# Antibody substitutions at the surface of a Methylophaga CBS domain protein

The surface this antibody Fv covers is a patchwork of strands, loops and helices on a CBS domain protein from Methylophaga. It is largely polar, with acidic and basic side chains set among a few hydrophobic ones.

Target sequence: MMNVKEIMNTEVKAISPSTLVREAAQIMRDQDIGFLLIADENTLVGTITDRDIVTRGVSQVNDLSEISVDEVMTVKVLACHEENTIEEVATLMNEEQVQRMPVFNDENNLVGVVSIGDMAQHLNSVQVGQALKGIKEGVHTTH

Starting Fv: VH: QITLKESGPTLVKPTQTLTLTCTFSGFSDSNSGGSESWIRQPPGKALEWLALIYSEGRSYNNPSLKSRLTVTKDTSKNQVVLTMTNMDPVDTATYYCARSELNLPFHYWGQGTLVTVSS VL: DIQMTQSPSSLSTSVGDRVTITCRASQGIDDALAWYQQKPGKAPKLLIYEASTLQSGVASRFSGSGSGTDFTFTISSLQPEDVATYFCQQYDQLPGTFGQGTKLEIK

Folding the sequences together gives this model.
């Protein structure tokens, strides 16, 4: 059995909860990504998407220059454990309708991020199809 | 076992600054995975989350009170301190400190301290 | 801020009855919802988190359900010790906001 720690991205780039929303948007633009983890040192405290910046920042405040990411982030974050199998994580992604998950160790430290794409090379087409089906069904849920 | 206890004055006059201390035990703040918050409850009214302090010492303050709140942490003493300026009678409430772990709601609460603001 | 609207504001019923309390969020919060019990002069006690997960040590007669904006808290068979105020809290976004509470009494 293959564990998620064997395929996860260990180059985790997290921003601090006091990072300004403008800075987060610049990181998203420069790295061509729509999603950032927010960590207090090694402890995950939230996530932020480009949609969050639009719907909770731009649409609701006149001046973003002093707004930090913790004012617009999503606090509850679904995660998995580094010892989970990729099959277990694919099932969880389908059930929870998410495309990416932070990965934790026994000490509750953030050690990586895994995506359905990262796992696709190691799953059969039915397993990938089931995970993608769950994610598509959750597209109507705001995060 | 994890415990939290609020301490500080129970009576302040309008315009004065309130300082409350939360002392916690049963864990070290260097053991990450949680955060401390200040929450208040005016008599007969809903709870209001005031502030959250991160392990690195920065805080999130409720925007409605942001300019009045300062939260600091002293990990060597296991203490979180709330300072709230320009107190007014409407700030009369029971003040709680509470702790959450890993994106979860408040599992641990202090017993609370009633702070009355009057002339 | 996300507004939490709780219903009813008070409820009087008999021992053994089923109690239902609802909580509505002003926008979607997935399942980031907690239910608390508060007795007079005491700190809140967490009963349920993630909308439906029972906190360790909490009696099985308490349950919760819902996702998105509409949430329900249930006591399957009311006991005398359940007299308290109950309230929800969203913790999807800062500041975590609380419902105004439901005062539960025995007839």
């Amino acid at each position: 059995m293959m564990n998620v720690k064997e395929i996860m991205n260990t180059e985790v780039k997290a921003i601090s909860p006091s990072t300004l929303v403008r800075e987060a948007a610049q990181i998203m633009r420069d790295q061509d990504i729509g999603f950032l983890l927010i960590a207090d040192e090694n402890t995950l405290v939230g996530t932020i998407t480009d949609r969050d910046i639009v719907t909770r920042g731009v649409s609701q405040v006149n001046d973003l220059s002093e707004i930090s990411v913790d004012e617009v982030m999503t606090v509850k974050v679904l995660a998995c454990h580094e010892e989970n199998t990729i099959e277990e994580v694919a099932t969880l992604m389908n059930e929870e309708q998410v495309q990416r998950m932070p990965v934790f160790n026994d000490e509750n430290n953030l050690v990586g991020v895994v995506s359905i794409g990262d796992m696709a090379q190691h799953l059969n087409s039915v397993q990938v199809g089931q995970a993608l089906k769950g994610i598509k069904e959750g597209v109507h849920t705001t995060h | 076992q994890i415990t939290l206890k609020e301490s500080g004055p129970t009576l302040v006059k309008p315009t004065q600054t309130l300082t409350l201390t939360c002392t916690f035990s049963g864990f070290s703040d260097s053991n990450s995975g949680g955060s401390e918050s200040w929450i208040r409850q005016p008599p007969g009214k809903a709870l209001e989350w005031l502030a959250l302090i991160y392990s690195e010492g920065r805080s999130y303050n409720n925007p409605s009170l942001k300019s009045r709140l300062t939260v600091t942490k002293d990990t060597s003493k296991n203490q979180v301190v709330l300072t709230m300026t320009n107190m007014d009678p409407v700030d009369t409430a029971t003040y709680y400190c509470a702790r959450s772990e890993l994106n979860l709601p408040f599992h641990y609460w202090g017993q609370g301290t009633l702070v009355t603001v009057s002339s | 801020d996300i507004q939490m609207t709780q219903s009813p504001s008070s409820l009087s019923t008999s021992v053994g009855d089923r109690v239902t309390i609802t909580c509505r969020a002003s926008q979607g919060i997935d399942d980031a919802l907690a239910w608390y019990q508060q007795k007079p002069g005491k700190a809140p006690k967490l009963l349920i988190y993630e909308a439906s997960t029972l906190q360790s040590g909490v009696a099985s007669r308490f349950s919760g359900s819902g996702s998105g904006t509409d949430f329900t808290f249930t006591i399957s068979s009311l006991q005398p010790e359940d007299v308290a105020t109950y309230f929800c809290q969203q913790y999807d976004q800062l500041p975590g906001t609380f419902g105004q509470g439901t005062k539960l009494e025995i007839k």

Nothing here is measured in the laboratory: structures and binding outcomes are all computed predictions. HC and LC mark the antibody's heavy and light chains, and unprefixed residues belong to the target. Numbering runs sequentially along each chain.

At the outset, CDR-H2 lies against P17, D40, D70 and E71, while the light chain reaches R56, V75 and K76.

## 1. HC E56T and HC Y60R

Combining HC E56T with HC Y60R gives a far poorer predicted binder than the start. Both sit in CDR-H2, where HC E56 hydrogen-bonds through its backbone to D40 and HC Y60 rests against D70 and E71. The variant cannot be placed reliably on the target, and this pair alone cannot tell us which substitution is responsible.

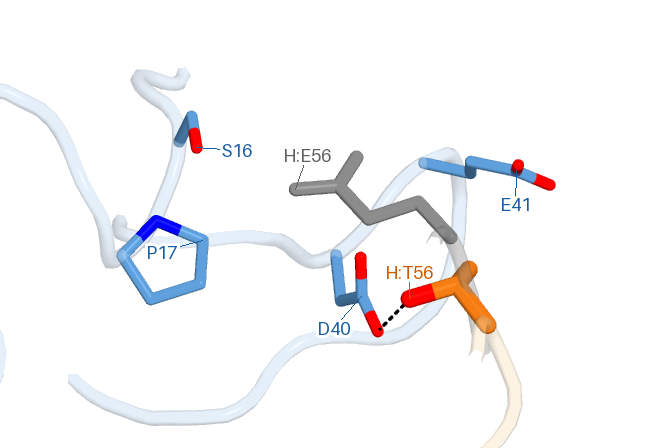
HC E56T near target S16, P17, D40 and E41, with the old side chain gray, the new one orange and target residues blue. Dashes in these pictures mark polar contacts in a single prediction; the description keeps to bonds found in a majority of the models.

## 2. HC E56T

With HC E56T alone, the modelled interaction gets stronger, and this becomes the best design so far. The glutamate holds a negative charge close to D40, whereas threonine hydrogen-bonds to D40 and fits against it and E41. Less repulsion and a closer fit probably both help, although the pose also shifts, moving HC Y54 away from P17 and D40 and onto T43. By comparison, HC Y60R is the damaging addition in variant 1.

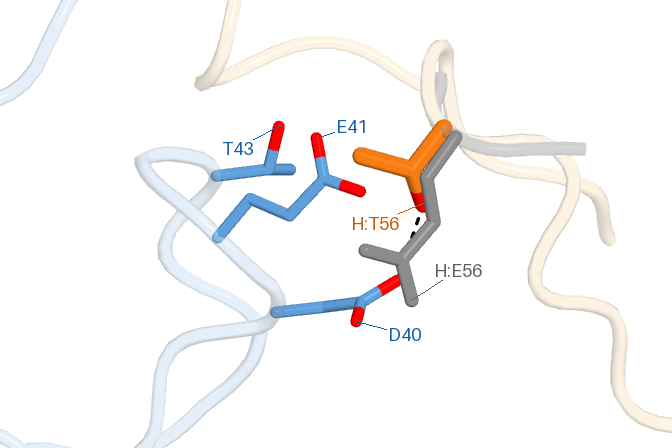
HC E56T beside target D40, E41 and T43, with the old binder superposed on the new pose.

## 3. HC E101K

Reversing a CDR-H3 charge with HC E101K makes the modelled interaction much weaker. The glutamate only grazes N108, and the lysine variant has no dependable docked position. So slight a contact does not explain so large a loss.

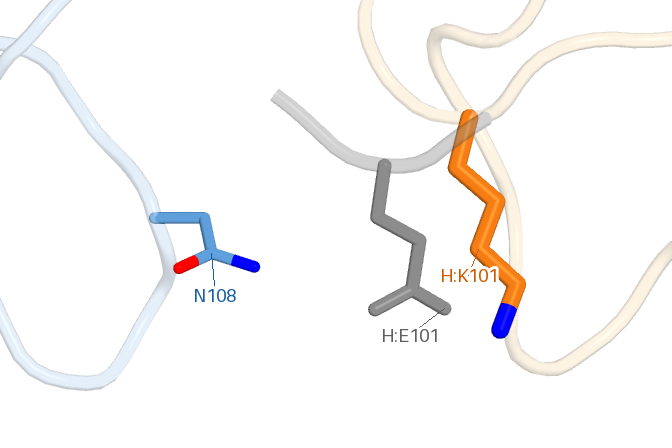
HC E101K and target N108.

## 4. HC Y60R and LC D92F

HC Y60R paired with LC D92F is a much poorer predicted binder. In the best design so far, HC Y60 lies against D70 and hydrogen-bonds to it, while LC D92 in CDR-L3 forms a salt bridge with R56 and a main-chain hydrogen bond with V75. No convincing complex emerges for the variant. Phenylalanine cannot keep the salt bridge, but HC Y60R is already suspect, so its cost is unknown.

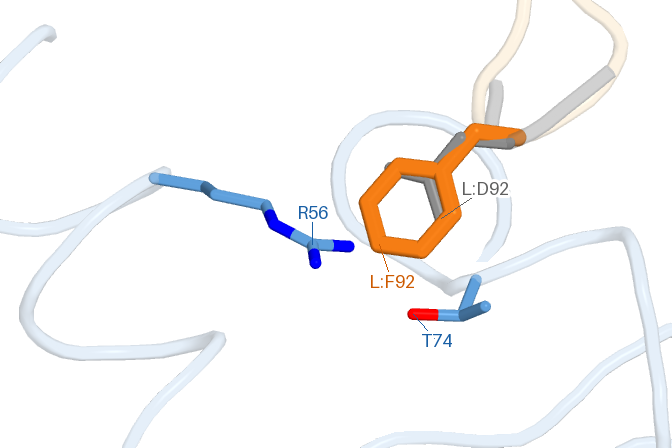
LC D92F with target R56 and T74.

## 5. HC L102T

The modelled interaction weakens sharply with HC L102T. This CDR-H3 leucine nestles against F104 and N108; with threonine, the binding geometry becomes uncertain. A shorter, more polar side chain presumably cannot cover the target's aromatic ring as well.

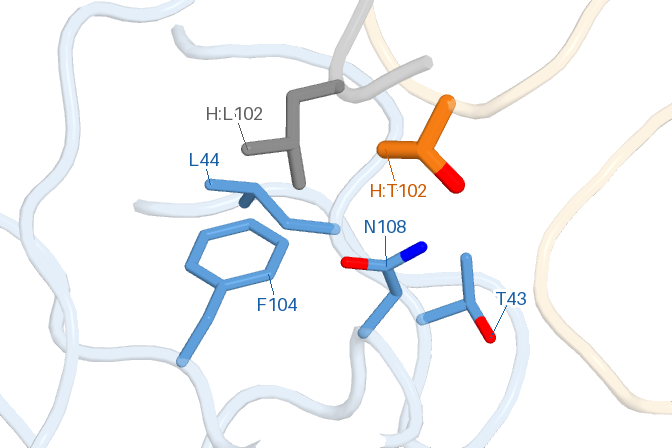
HC L102T among target T43, L44, F104 and N108.

## 6. LC A32I

LC A32I, in CDR-L1, yields a far poorer predicted binder. The alanine sits directly against K76, and the isoleucine variant finds no well-defined placement. The likely problem is a lack of room for a branched side chain beside that lysine.

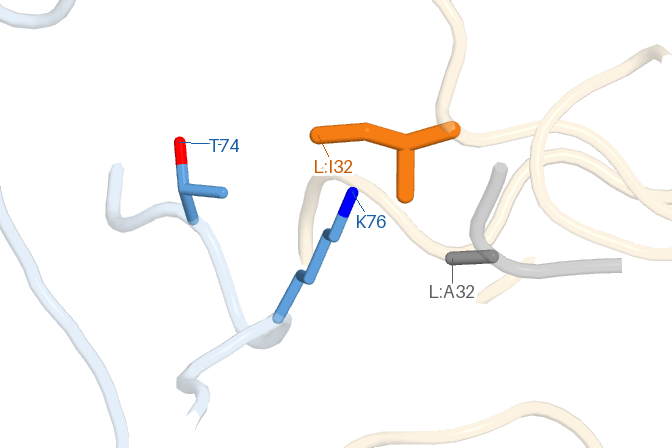
LC A32I next to target T74 and K76.

## 7. HC N31F

After HC N31F, the modelled interaction is much weaker. The CDR-H1 asparagine leans on E107, in a loop that continues through N108 and N109. A large nonpolar ring may suit this polar loop poorly, though there is no trustworthy pose in which to check.

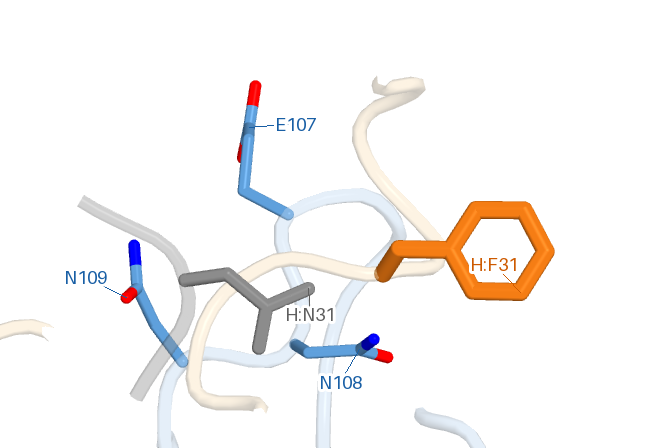
HC N31F by target E107, N108 and N109, with the variant superposed on the earlier design's pose.

## 8. HC R58Y

HC R58Y produces a better predicted binder and joins HC E56T in the best design so far. The CDR-H2 arginine touches P17 and forms salt bridges with D40 and D70. Tyrosine retains the packing against P17 and D40, extends it to V45 and D70, and hydrogen-bonds to D70. Nearby, HC Y60 switches its hydrogen bond from D70 to E71. The ring's broader coverage seems to outweigh the lost charge pairing.

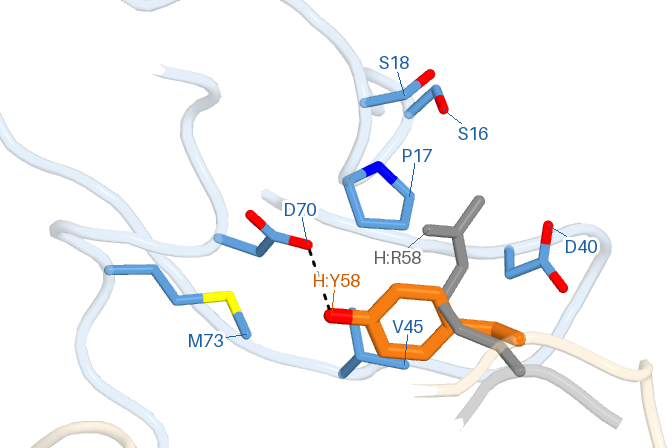
HC R58Y surrounded by target residues including P17, D40, V45 and D70.

## 9. HC T56N

With HC T56N, the modelled interaction gets far weaker. Asparagine hydrogen-bonds to T43 and the D40 backbone, but gives up threonine's packing against D40 and E41, and HC Y60 loses its bond to E71. Both side chains are neutral, which suggests that this position depends on shape as well as charge.

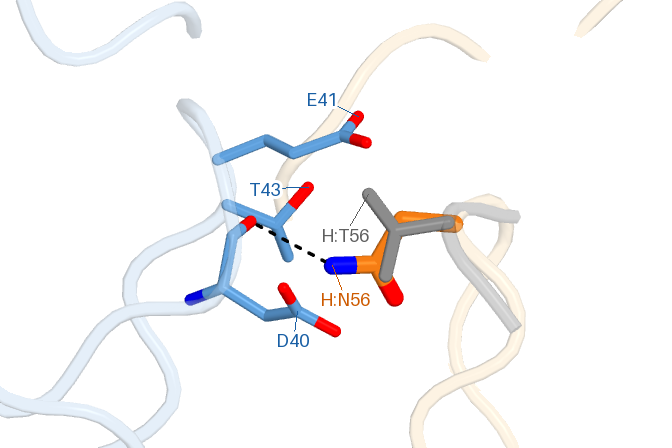
HC T56N with target D40, E41 and T43.

## 10. HC S30Y and LC Y91P

Together, HC S30Y and LC Y91P make a much poorer predicted binder. In CDR-H1, the serine just brushes E107, and its replacement finds no lasting contact. In CDR-L3, LC Y91 lies against K76, whereas proline only skims V75. The pose shifts, and despite new contacts elsewhere, HC S32 loses its hydrogen bonds to T43 and N109. Proline may distort its loop, but the two effects cannot be separated.

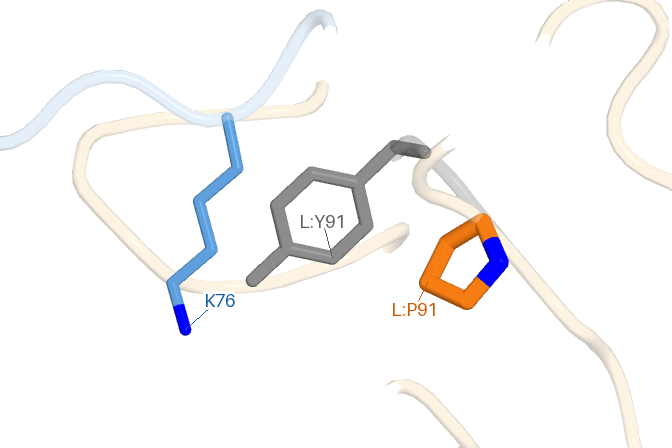
LC Y91P and target K76.

## 11. LC D92R

LC D92R leaves the modelled interaction about unchanged and is not carried forward. Arginine trades the salt bridge with R56 for one with D52, adds a hydrogen bond to T74 and preserves the main-chain bond to V75. It also brings a positive charge against R56, so gains and penalties plausibly cancel.

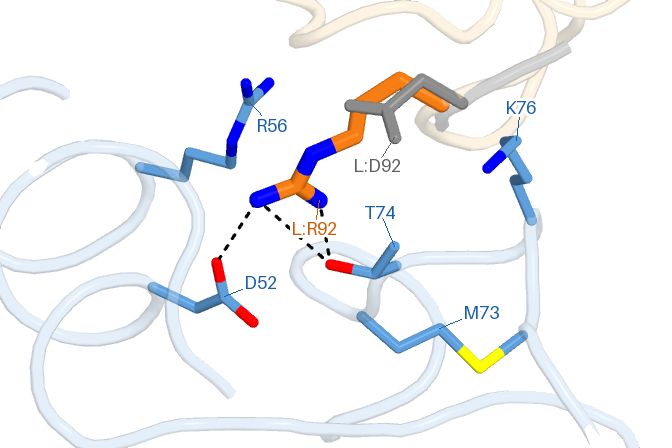
LC D92R amid target D52, R56, M73, T74 and K76.

## 12. LC D92E and LC G96Y

The CDR-L3 pair LC D92E and LC G96Y strengthens the modelled interaction, and both enter the best design so far. Glutamate keeps the aspartate's salt bridge to R56 and main-chain bond to V75. Tyrosine settles against V75, where glycine offers no consistent contact. That added hydrophobic packing is an attractive explanation, but neither substitution is tested alone, so the gain belongs to the pair.

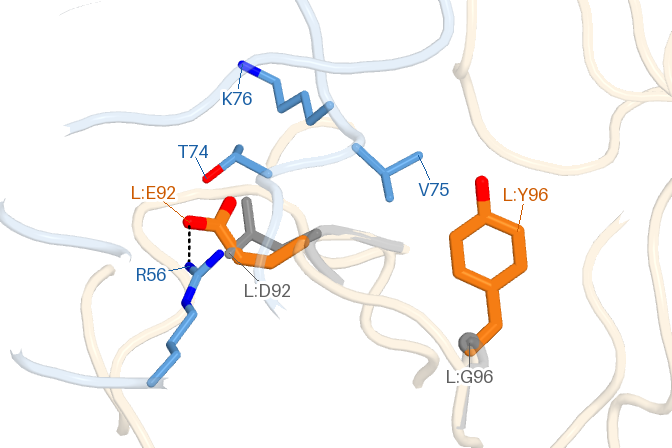
LC D92E and LC G96Y with target R56, T74, V75 and K76.

## 13. LC Q93R

Predicted binding is much the same with LC Q93R, so the glutamine stays. Either CDR-L3 residue lies along R56 and hydrogen-bonds to the E71 backbone. Arginine adds a like charge near R56, with no evident net cost.

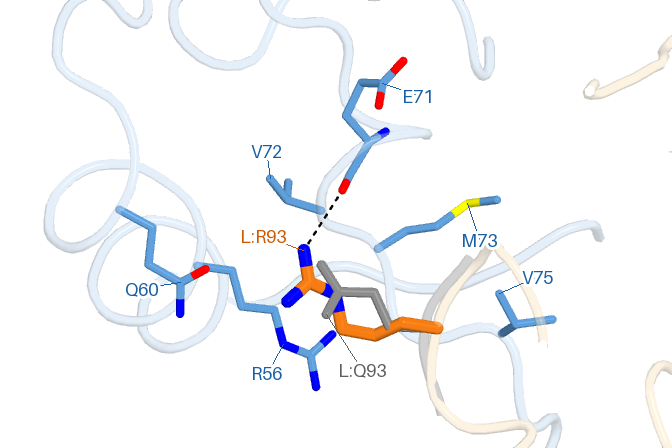
LC Q93R near target residues including R56, Q60, E71 and V75.

## 14. LC Y91F

LC Y91F is neither a clearly better nor a clearly poorer predicted binder, and the tyrosine is retained. Phenylalanine preserves both the packing against K76 and the main-chain hydrogen bond to it, implying that the hydroxyl contributes little.

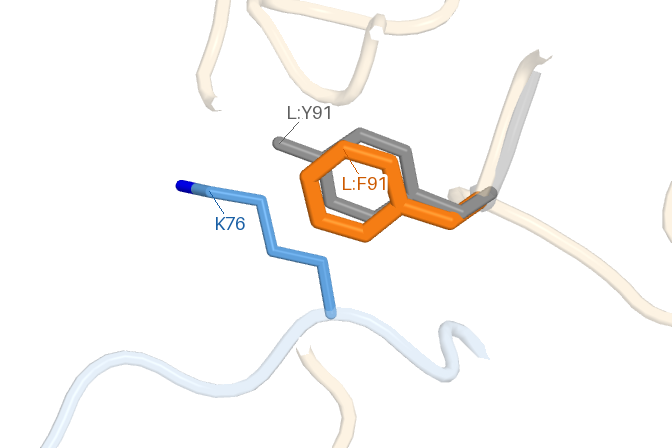
LC Y91F beside target K76.

## The final design and what the target favors

The best design overall is variant 12, a far better predicted binder than the start. It carries HC E56T, HC R58Y, LC D92E and LC G96Y.

Final Fv: VH: QITLKESGPTLVKPTQTLTLTCTFSGFSDSNSGGSESWIRQPPGKALEWLALIYSTGYSYNNPSLKSRLTVTKDTSKNQVVLTMTNMDPVDTATYYCARSELNLPFHYWGQGTLVTVSS VL: DIQMTQSPSSLSTSVGDRVTITCRASQGIDDALAWYQQKPGKAPKLLIYEASTLQSGVASRFSGSGSGTDFTFTISSLQPEDVATYFCQQYEQLPYTFGQGTKLEIK

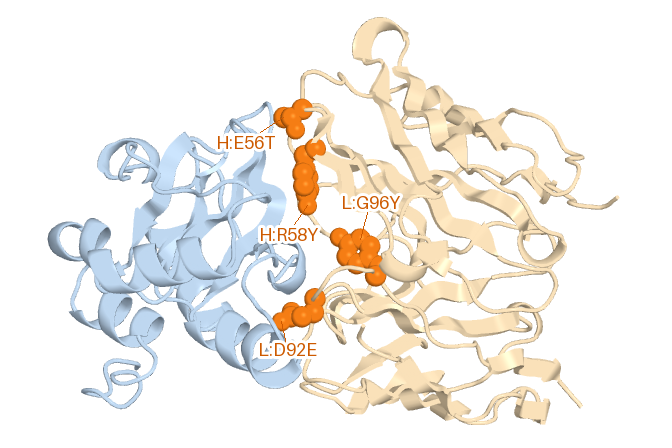
The whole final complex, with the target pale blue, the binder pale orange and side chains that differ from the start as orange spheres.

Around D40 and D70, the predictions favor neutral side chains that combine packing with hydrogen bonding: threonine at HC 56 and tyrosines at HC 58 and HC 60. The acidity of this patch is no reason to prefer arginine. Toward F104 and the E107 loop, they favor leucine at HC 102 and a modest polar residue at HC 31, with HC S32 supplying hydrogen bonds alongside.

The light chain grips V75 and K76 through main-chain bonds, packing and a salt bridge from LC D31. Here the predictions favor a small residue at LC 32, an aromatic ring at LC 91, and glutamate at LC 92 together with tyrosine at LC 96. Arginine is tolerated at LC 92 or LC 93 without predicted gain. The choices they argue against are glutamate or asparagine at HC 56, positive charge at HC 60 or HC 101, a short polar residue at HC 102, and added hydrophobic bulk at HC 31 or LC 32.